# Fitting a minibinder to a putative Streptomyces endonuclease

The target is a putative restriction endonuclease from Streptomyces. Its binding site spans helices, strands and loops, with both nonpolar and charged side chains. The binder is a 64-residue protein with three helices.

Target sequence: MTALTHEAPEVTEVDETEEEPEAPPRADLDEALWQAWKTLELPEGFHAEIVEGSIEVSPTGRHCHGQIVNRLRDALVFFLAESEYAARNDMNVIHELTAYVPDLFVAPEDDAEHVTEDGLGLKASCVEMVVEVVSPGHRAIERDRIHKRRAYARAGVPVYVLIDDHDGHGTVTVLTSPSPGEAVYAAETRVPYGTEVAIPDGAAKGFVIGEAITGPRRNA

Starting binder sequence: MDEDERHELKSFLVNAYVKAFLRRYGYGSDARQIARLVREAYERAASASDEALEELAEEFERRS

Folding the sequences together gives this model.
């Protein structure tokens, strides 16, 4: 029997009770992840989030992803100009011991009271809307479609928008009515690229996402 | 492989290594161990050739 492998080898014949009686509560892991995340230094062009019991590293500044984010941010700046809210990007959004870096979000323009005590980001409780644009490459899709959807609902973010080039021929999904305890959104509207959809609630109520932001419907 | 694809693949591999470690050992890990794990995983992925990156990703996908 040889094995070798980068797979962590099992320890043979270990006391089987060692795992069960002393399994730590999730809170201990959450605290260790939070402290690790606070001290983590990554090369330029990457950021880290805490998602579903792990630290996740993601690239920043991608080309086609950035075009949609930039168009959306520009449109939101006009839409929010007379309100007390602003569009934000490249900032941490923090809920308890978790940390996210949305592609774009809407929060109060005067955000000083909403910065966390350690200055590491804005409290999720002030965030009115989050937008995630799915990155090129299929491997990130589950994170954005499944894990972050649950995370934002758990944080009580009123509106979550997913702009997904890889769902069919490109879709915009708008999620509202979060149920934090169940980590779900109760309402969902999904349209193909090119079709207009309006934000139904919150600080950005009435803002329209359509072809000017996503481009036309993608062909098969 | 272009730059965006390479960055996504590196991120995927780092995240896979971190999740595997935390699933097995997170019970006893402290913050320094986790931060070191992330850094070392990234450095390993950053030094890999495109072929090595793809091979490792396929290996993780076969296991999952």
């Amino acid at each position: 029997m040889t094995a070798l492998t980068h797979e962590a080898p099992e320890v043979t014949e270990v006391d089987e009770t060692e795992e069960e009686p002393e399994a730590p509560p999730r809170a201990d892991l959450d605290e260790a992840l939070w402290q690790a995340w606070k001290t983590l230094e990554l090369p330029e062009g990457f950021h880290a989030e805490i998602v579903e019991g792990s630290i996740e590293v993601s690239p920043t500044g991608r080309h086609c992803h950035g075009q949609i984010v930039n168009r959306l941010r520009d449109a939101l700046v006009f839409f929010l100009a007379e309100s007390e809210y602003a569009a934000r990007n490249d900032m941490n959004v923090i809920h308890e011991l978790t940390a996210y870096v949305p592609d774009l979000f809407v929060a109060p323009e005067d955000d000083a009271e909403h910065v966390t005590e350690d200055g590491l980001g804005l409290k999720a409780s002030c965030v009115e809307m989050v937008v995630e644009v799915v990155s090129p490459g299929h491997r990130a899709i589950e994170r954005d479609r499944i894990h972050k959807r649950r995370a934002y609902a758990r944080a009580g973010v009123p509106v979550y928008v997913l702009i997904d080039d890889h769902d069919g021929h490109g879709t915009v999904t708008v999620l509202t009515s979060p149920s934090p305890g169940e980590a779900v959104y109760a309402a969902e509207t999904r349209v193909p690229y090119g079709t207009e959809v309006a934000i139904p609630d919150g600080a950005a109520k009435g803002f329209v996402i359509g072809e000017a932001i996503t481009g036309p419907r993608r062909n098969a | 492989m272009d730059e965006d694809e390479r960055h996504e693949l590196k991120s995927f591999l780092v995240n896979a290594y971190v999740k595997a470690f935390l699933r097995r050992y997170g019970y006893g890990s402290d913050a320094r161990q986790i931060a070191r794990l992330v850094r070392e995983a990234y450095e390993r992925a950053a030094s890999a050739s495109d072929e090595a990156l793809e091979e490792l990703a396929e290996e993780f996908e076969r296991r999952s």

Every structure and binding outcome described here comes from computational prediction, and none has been measured. Each variant is made from the best design so far, called the incumbent, and is compared with it.

## The first helix and the loop beyond it

The first variant is R24H+Y27L. Binder Arg24, in helix 1, has no steady target contact, while Tyr27, in the following loop, rests against target Ala23 and Pro24. The pair underperforms in silico, and the starting design remains the incumbent. The variant cannot be placed on the target with confidence. Aromatic rings often pack well against proline, so losing the tyrosine is a plausible cause, although the two replacements are not tested separately.

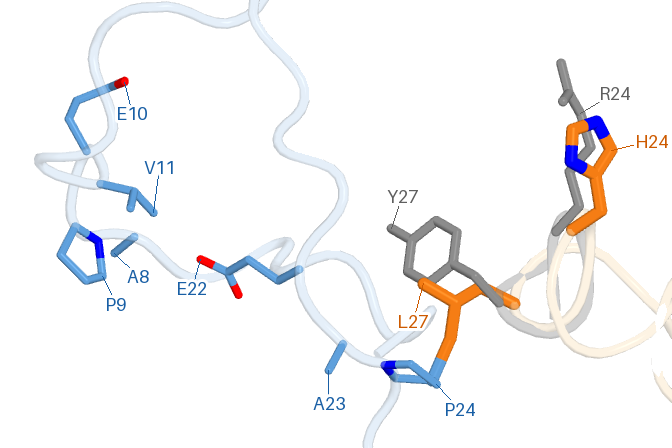
R24H+Y27L near target Glu22, Ala23 and Pro24, with old side chains in gray, new ones in orange and target residues in blue. Here and below, any dashes link polar atoms that lie close in one sampled model; only those that persist from model to model count as bonds in the text.

D4Y+F12Q alters two residues of helix 1: Asp4, which lies against target Arg62, and Phe12, which lies against target Arg139. The combination is predicted to be tolerated, with no clear gain, and is not kept. Tyr4 reaches target Pro59, Arg62, His63 and Cys64, whereas Gln12 only grazes His138 and Arg139. The binder also shifts, so that its Glu8 loses a salt bridge to target Arg62 and its Leu9 loses contact with Arg139. The added packing may be offset by these losses.

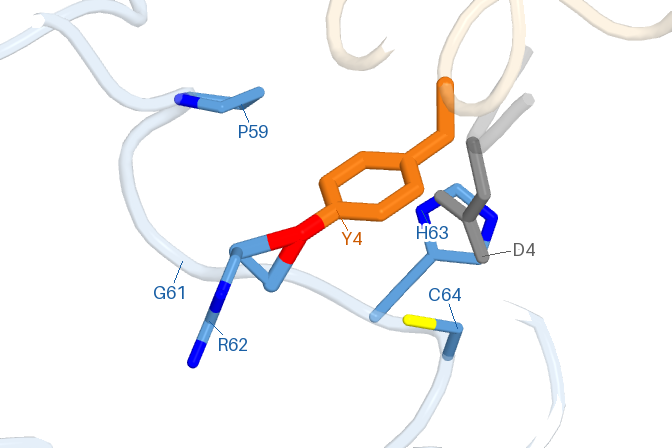
D4Y beside target Pro59, Arg62, His63 and Cys64.

In K19P+R24Q, the replaced binder residues are Lys19, which forms a salt bridge with target Glu56, and Arg24, which has no regular partner. Computed binding goes down sharply, and no reliable bound arrangement emerges. Proline is the likelier cause, since it removes the positive charge and lacks the backbone NH that normally supports a helix. A contribution from Gln24 cannot be excluded.

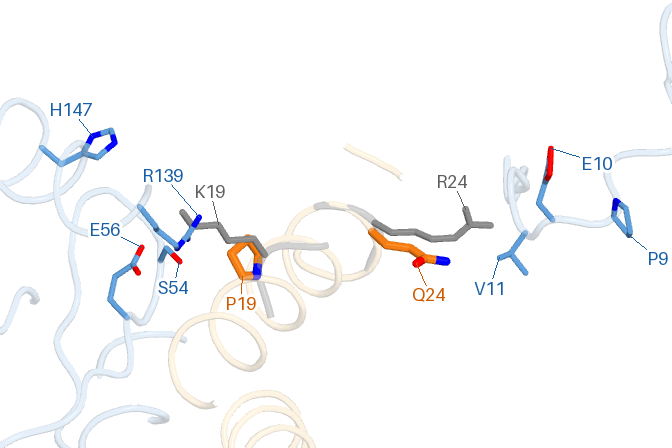
K19P+R24Q with nearby target residues, including Glu10, Ser54, Glu56 and His147.

F12Y adds a hydroxyl to the binder ring that meets target Arg139. Computed binding is about the same, so the incumbent keeps its phenylalanine. The binder settles a little differently, with Tyr12 against target Ala140. Together with the earlier glutamine variant, this suggests that position 12 has some latitude.

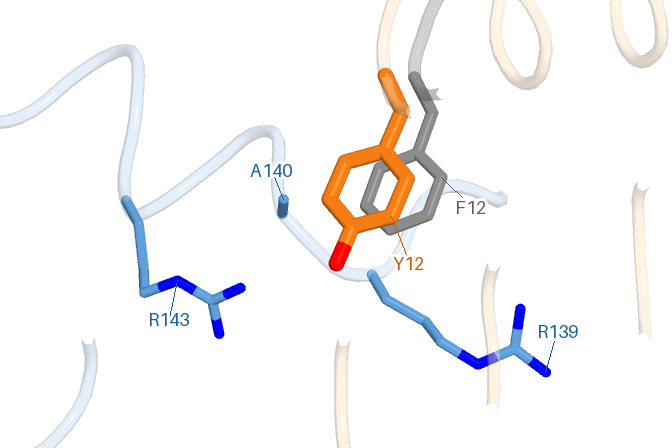
F12Y near target Arg139, Ala140 and Arg143.

## Contacts with the target's helix, strand and loops

A31M lengthens a side chain in binder helix 2, where Ala31 sits against Ala32, Gln35 and Ala36 of a target helix. The replacement is predicted to be severely damaging, and the complex is no longer modelled with confidence. Alanine lets helices approach closely, and methionine probably needs more room than this junction offers.

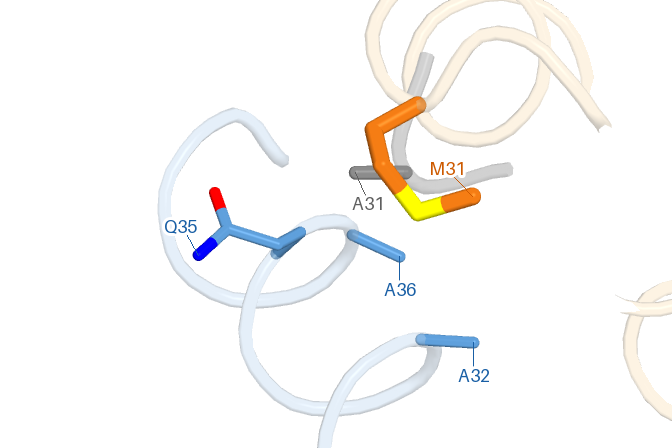
A31M facing target Ala32, Gln35 and Ala36.

S11M+R24N changes binder Ser11, which lightly brushes target Phe46, Val57, Ser58 and Pro59, along with Arg24, which lacks a steady contact. This pair is expected to hurt, and it leaves the binder's position uncertain. Methionine may crowd the target strand. However, every variant that replaces Arg24 fares worse, always with a second replacement, so an indirect role for that arginine remains possible.

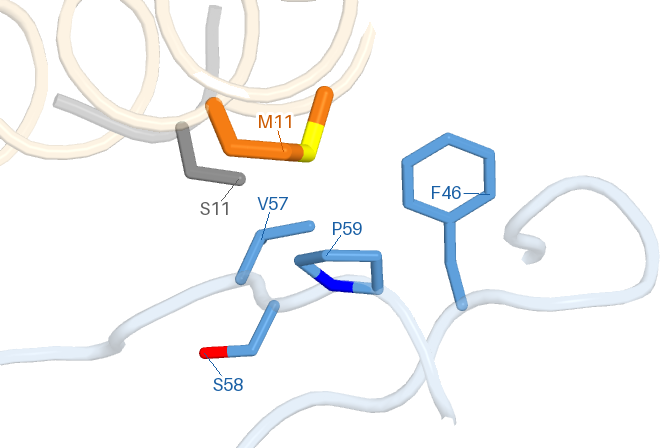
S11M beside target Phe46, Val57, Ser58 and Pro59.

L9A shortens binder Leu9, a helix 1 residue that leans on target Arg139. The variant underperforms in silico and yields no dependable model of the complex. Arginine has a hydrocarbon stem beneath its charged tip, and leucine can cover such a surface. Alanine is probably too short to do the same.

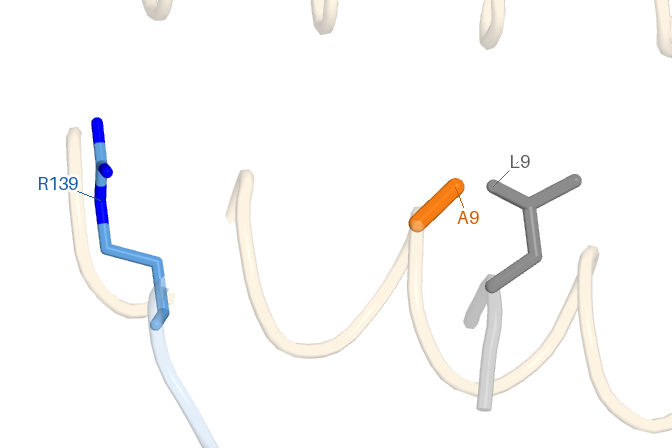
L9A next to target Arg139.

S29Y places an aromatic ring in the binder loop before helix 2, where Ser29 makes only glancing contact with target Ala32. Computed binding falls, and the starting design is still the incumbent. The variant's placement is unresolved, and so faint an original contact does not explain the loss. The loop's shape may depend on a small residue here.

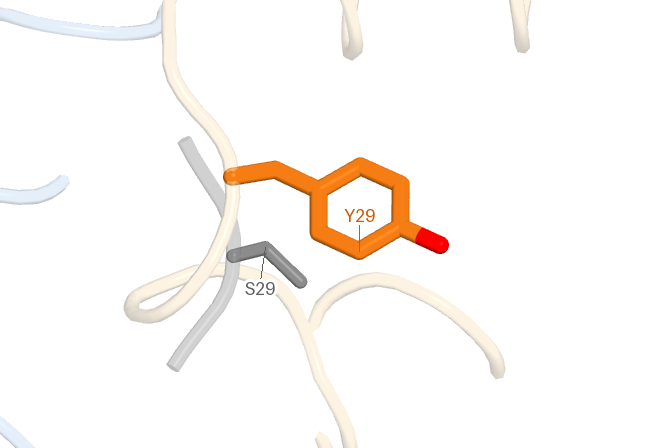
S29Y in the binder, with no target residue close enough to be drawn.

## Along the target strand and around target Arg139

H7M replaces binder His7, which lies against target Phe46 and Pro59. The change is predicted to be advantageous, and this variant becomes the incumbent. Met7 retains those neighbors and also reaches target Gly45. A flexible, nonpolar side chain probably fits the phenylalanine and proline rings better than the polar histidine does.

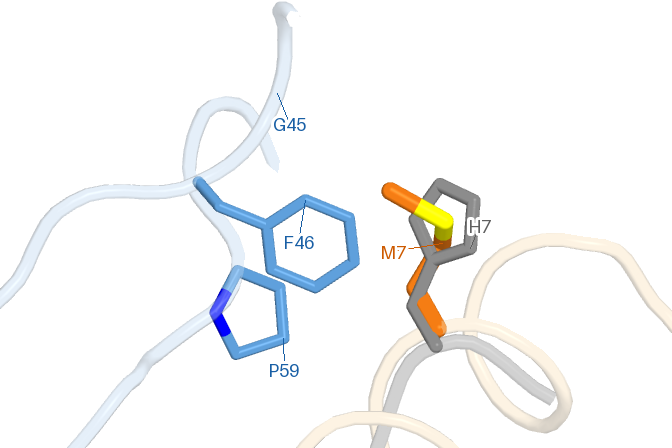
H7M among target Gly45, Phe46 and Pro59.

N15S is made on the Met7 design. Binder Asn15 touches target Glu56 and Val57 and forms a hydrogen bond with the Val57 backbone. Computed binding goes up, and Ser15 is carried forward with Met7. Serine preserves the backbone bond and the packing against Glu56, while adding a hydrogen bond to that glutamate. One helical turn away, binder Ser11 gains contact with target Ser58. The shorter side chain may let the helix sit closer to the strand while still satisfying its polar groups.

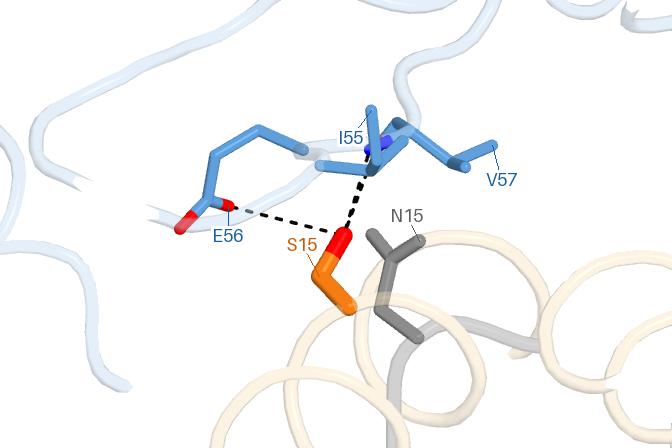
N15S alongside target Ile55, Glu56 and Val57.

A57Q lies in binder helix 3, where Ala57 of the incumbent touches target Arg139. The replacement is expected to hurt and is not kept. Gln57 only skims target His138, and the packing against Arg139 is gone. Elsewhere, binder Glu8 gains contact with target Ile141, while binder Asp4 loses contact with target His63. A compact methyl group seems to fit beside the arginine better than a longer polar chain.

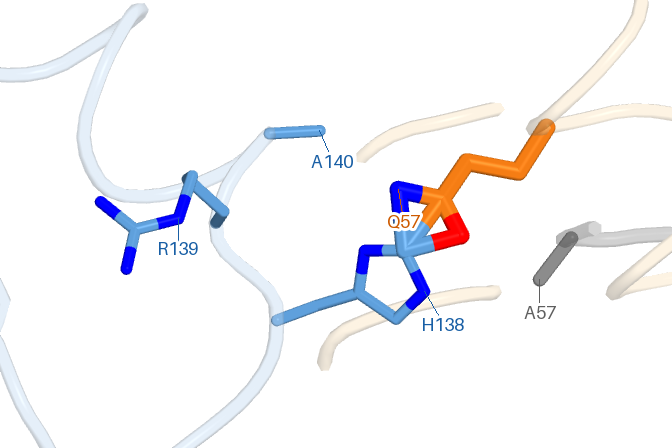
A57Q near target His138, Arg139 and Ala140.

## The nonpolar helix face and the surroundings of target Glu56

E3K+I34E reverses the charge of binder Glu3, which has no consistent target partner, and introduces a charge at Ile34, which nestles against target Ala32, Leu33 and Ala36. The variant underperforms by a wide margin in silico, with no trustworthy binding geometry. Glu34 is the more likely cause, because burying a carboxylate against nonpolar residues strips away its water without supplying a partner. The effect of Lys3 alone is unknown.

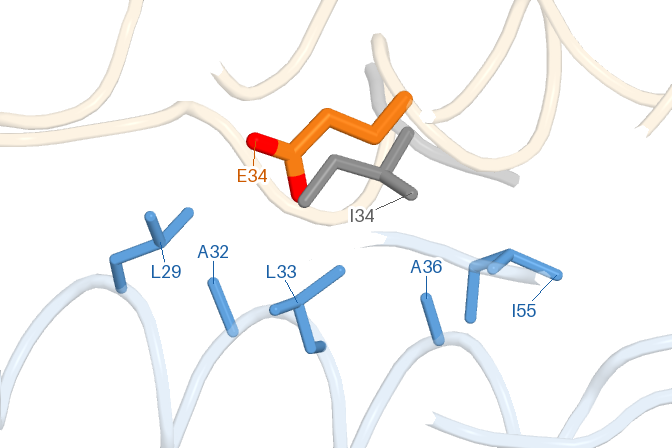
I34E, with the variant laid onto the earlier design's pose, near target Leu29, Ala32, Leu33, Ala36 and Ile55.

L22F+L56K replaces two binder leucines. Leu22 in helix 1 contacts target Ser54, while Leu56 in helix 3 makes no lasting contact with the target. The pair is predicted to be highly damaging, and no convincing complex is obtained. The rigid phenyl ring may be too bulky for its place, or lysine may disturb the packing of the binder's own helices. This variant cannot distinguish the two explanations.

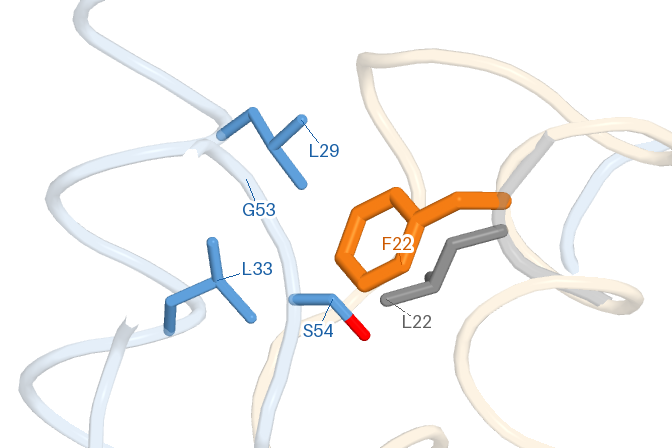
L22F, superimposed on the earlier design's pose, beside target Leu29, Leu33, Gly53 and Ser54.

K19E+G28P changes binder Lys19, which now forms salt bridges with target Glu56 and Asp144, and Gly28, a loop residue that just reaches target Pro24. Computed binding drops steeply, and the binder cannot be reliably positioned. Glutamate at position 19 would face acidic neighbors, probably turning attraction into repulsion. Proline may add to the damage by forbidding a loop conformation open to glycine.

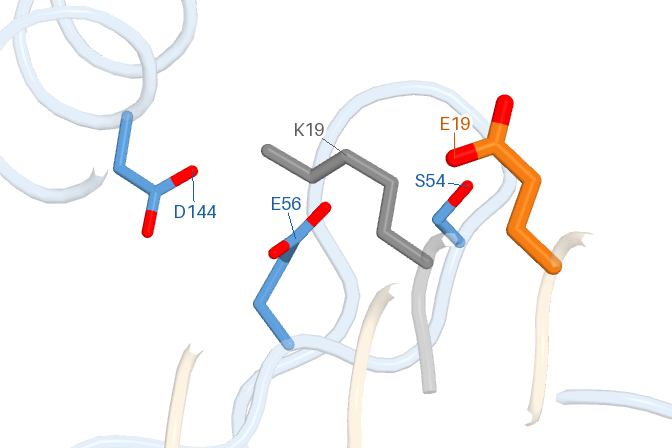
K19E near target Ser54, Glu56 and Asp144.

S11A+K19R changes binder Ser11, now seated against target Val57, Ser58 and Pro59, and the same Lys19 that pairs with Glu56 and Asp144. The variant outperforms the incumbent in silico, and both replacements are kept. Ala11 lies against target Phe46, Val57 and Ser58. Arg19 retains the Glu56 salt bridge, though not the one to Asp144, and forms hydrogen bonds with target His147 and the backbone of Val51 and Glu52. It also has a backbone hydrogen bond with Ser54 and rests against Ser54 and His147.

The binder shifts as well: its Glu8 gains a hydrogen bond to target Ser135, and its Asp4 parts from target His63. Arginine's broad, charged tip offers more hydrogen bond donors than lysine does, while alanine favors a helix and suits a close, largely nonpolar contact. Either replacement, or both, could account for the gain.

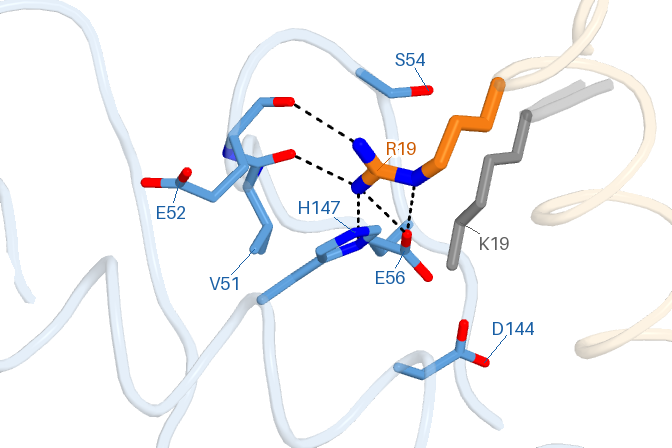
K19R among target Val51, Glu52, Ser54, Glu56, Asp144 and His147.

## The interface as a whole

The best design is H7M+S11A+N15S+K19R. Its computed binding is far better than that of the starting design, and its interface is predicted with confidence.

Final binder sequence: MDEDERMELKAFLVSAYVRAFLRRYGYGSDARQIARLVREAYERAASASDEALEELAEEFERRS

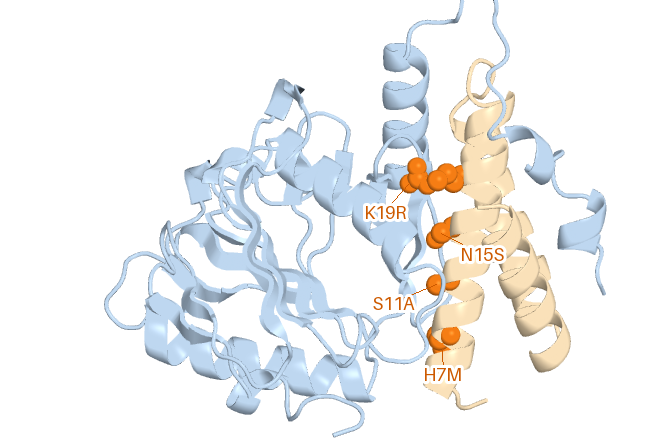
The whole final complex, with the target in pale blue, the binder in pale orange and the side chains that differ from the start as orange spheres.

The predictions favor a binder whose first helix follows the target strand from Ser54 to Pro59. On that helix, they prefer methionine at position 7 against target Phe46 and Pro59, and a small hydrogen-bonding serine at 15 beside target Glu56 and Val57. Alanine at 11 and arginine at 19 are favored as a pair, providing close packing and a positive partner for Glu56. Binder Glu8 adds polar links to target Arg62, Ser135 and His138.

On binder helix 2, the favored design keeps a small Ala31 and a nonpolar Ile34 against the target helix, with Val38 and Tyr42 extending the packing toward target Leu40 and Phe46. In the preceding loop, binder Tyr27 covers target Pro24. Target Arg139 is enclosed by binder Leu9, Phe12 and Ala57 and paired with the binder's acidic Glu54 and Glu61. Binder positions 4 and 12 appear to allow some variation.

The predictions argue against bulky residues at binder positions 29 and 31, a longer polar residue at 57, and shortening Leu9. With less certainty, because the evidence comes from paired replacements, they also disfavor proline or an acid at 19, a charge at 34, larger side chains at 11 and 22, and the loss of Tyr27.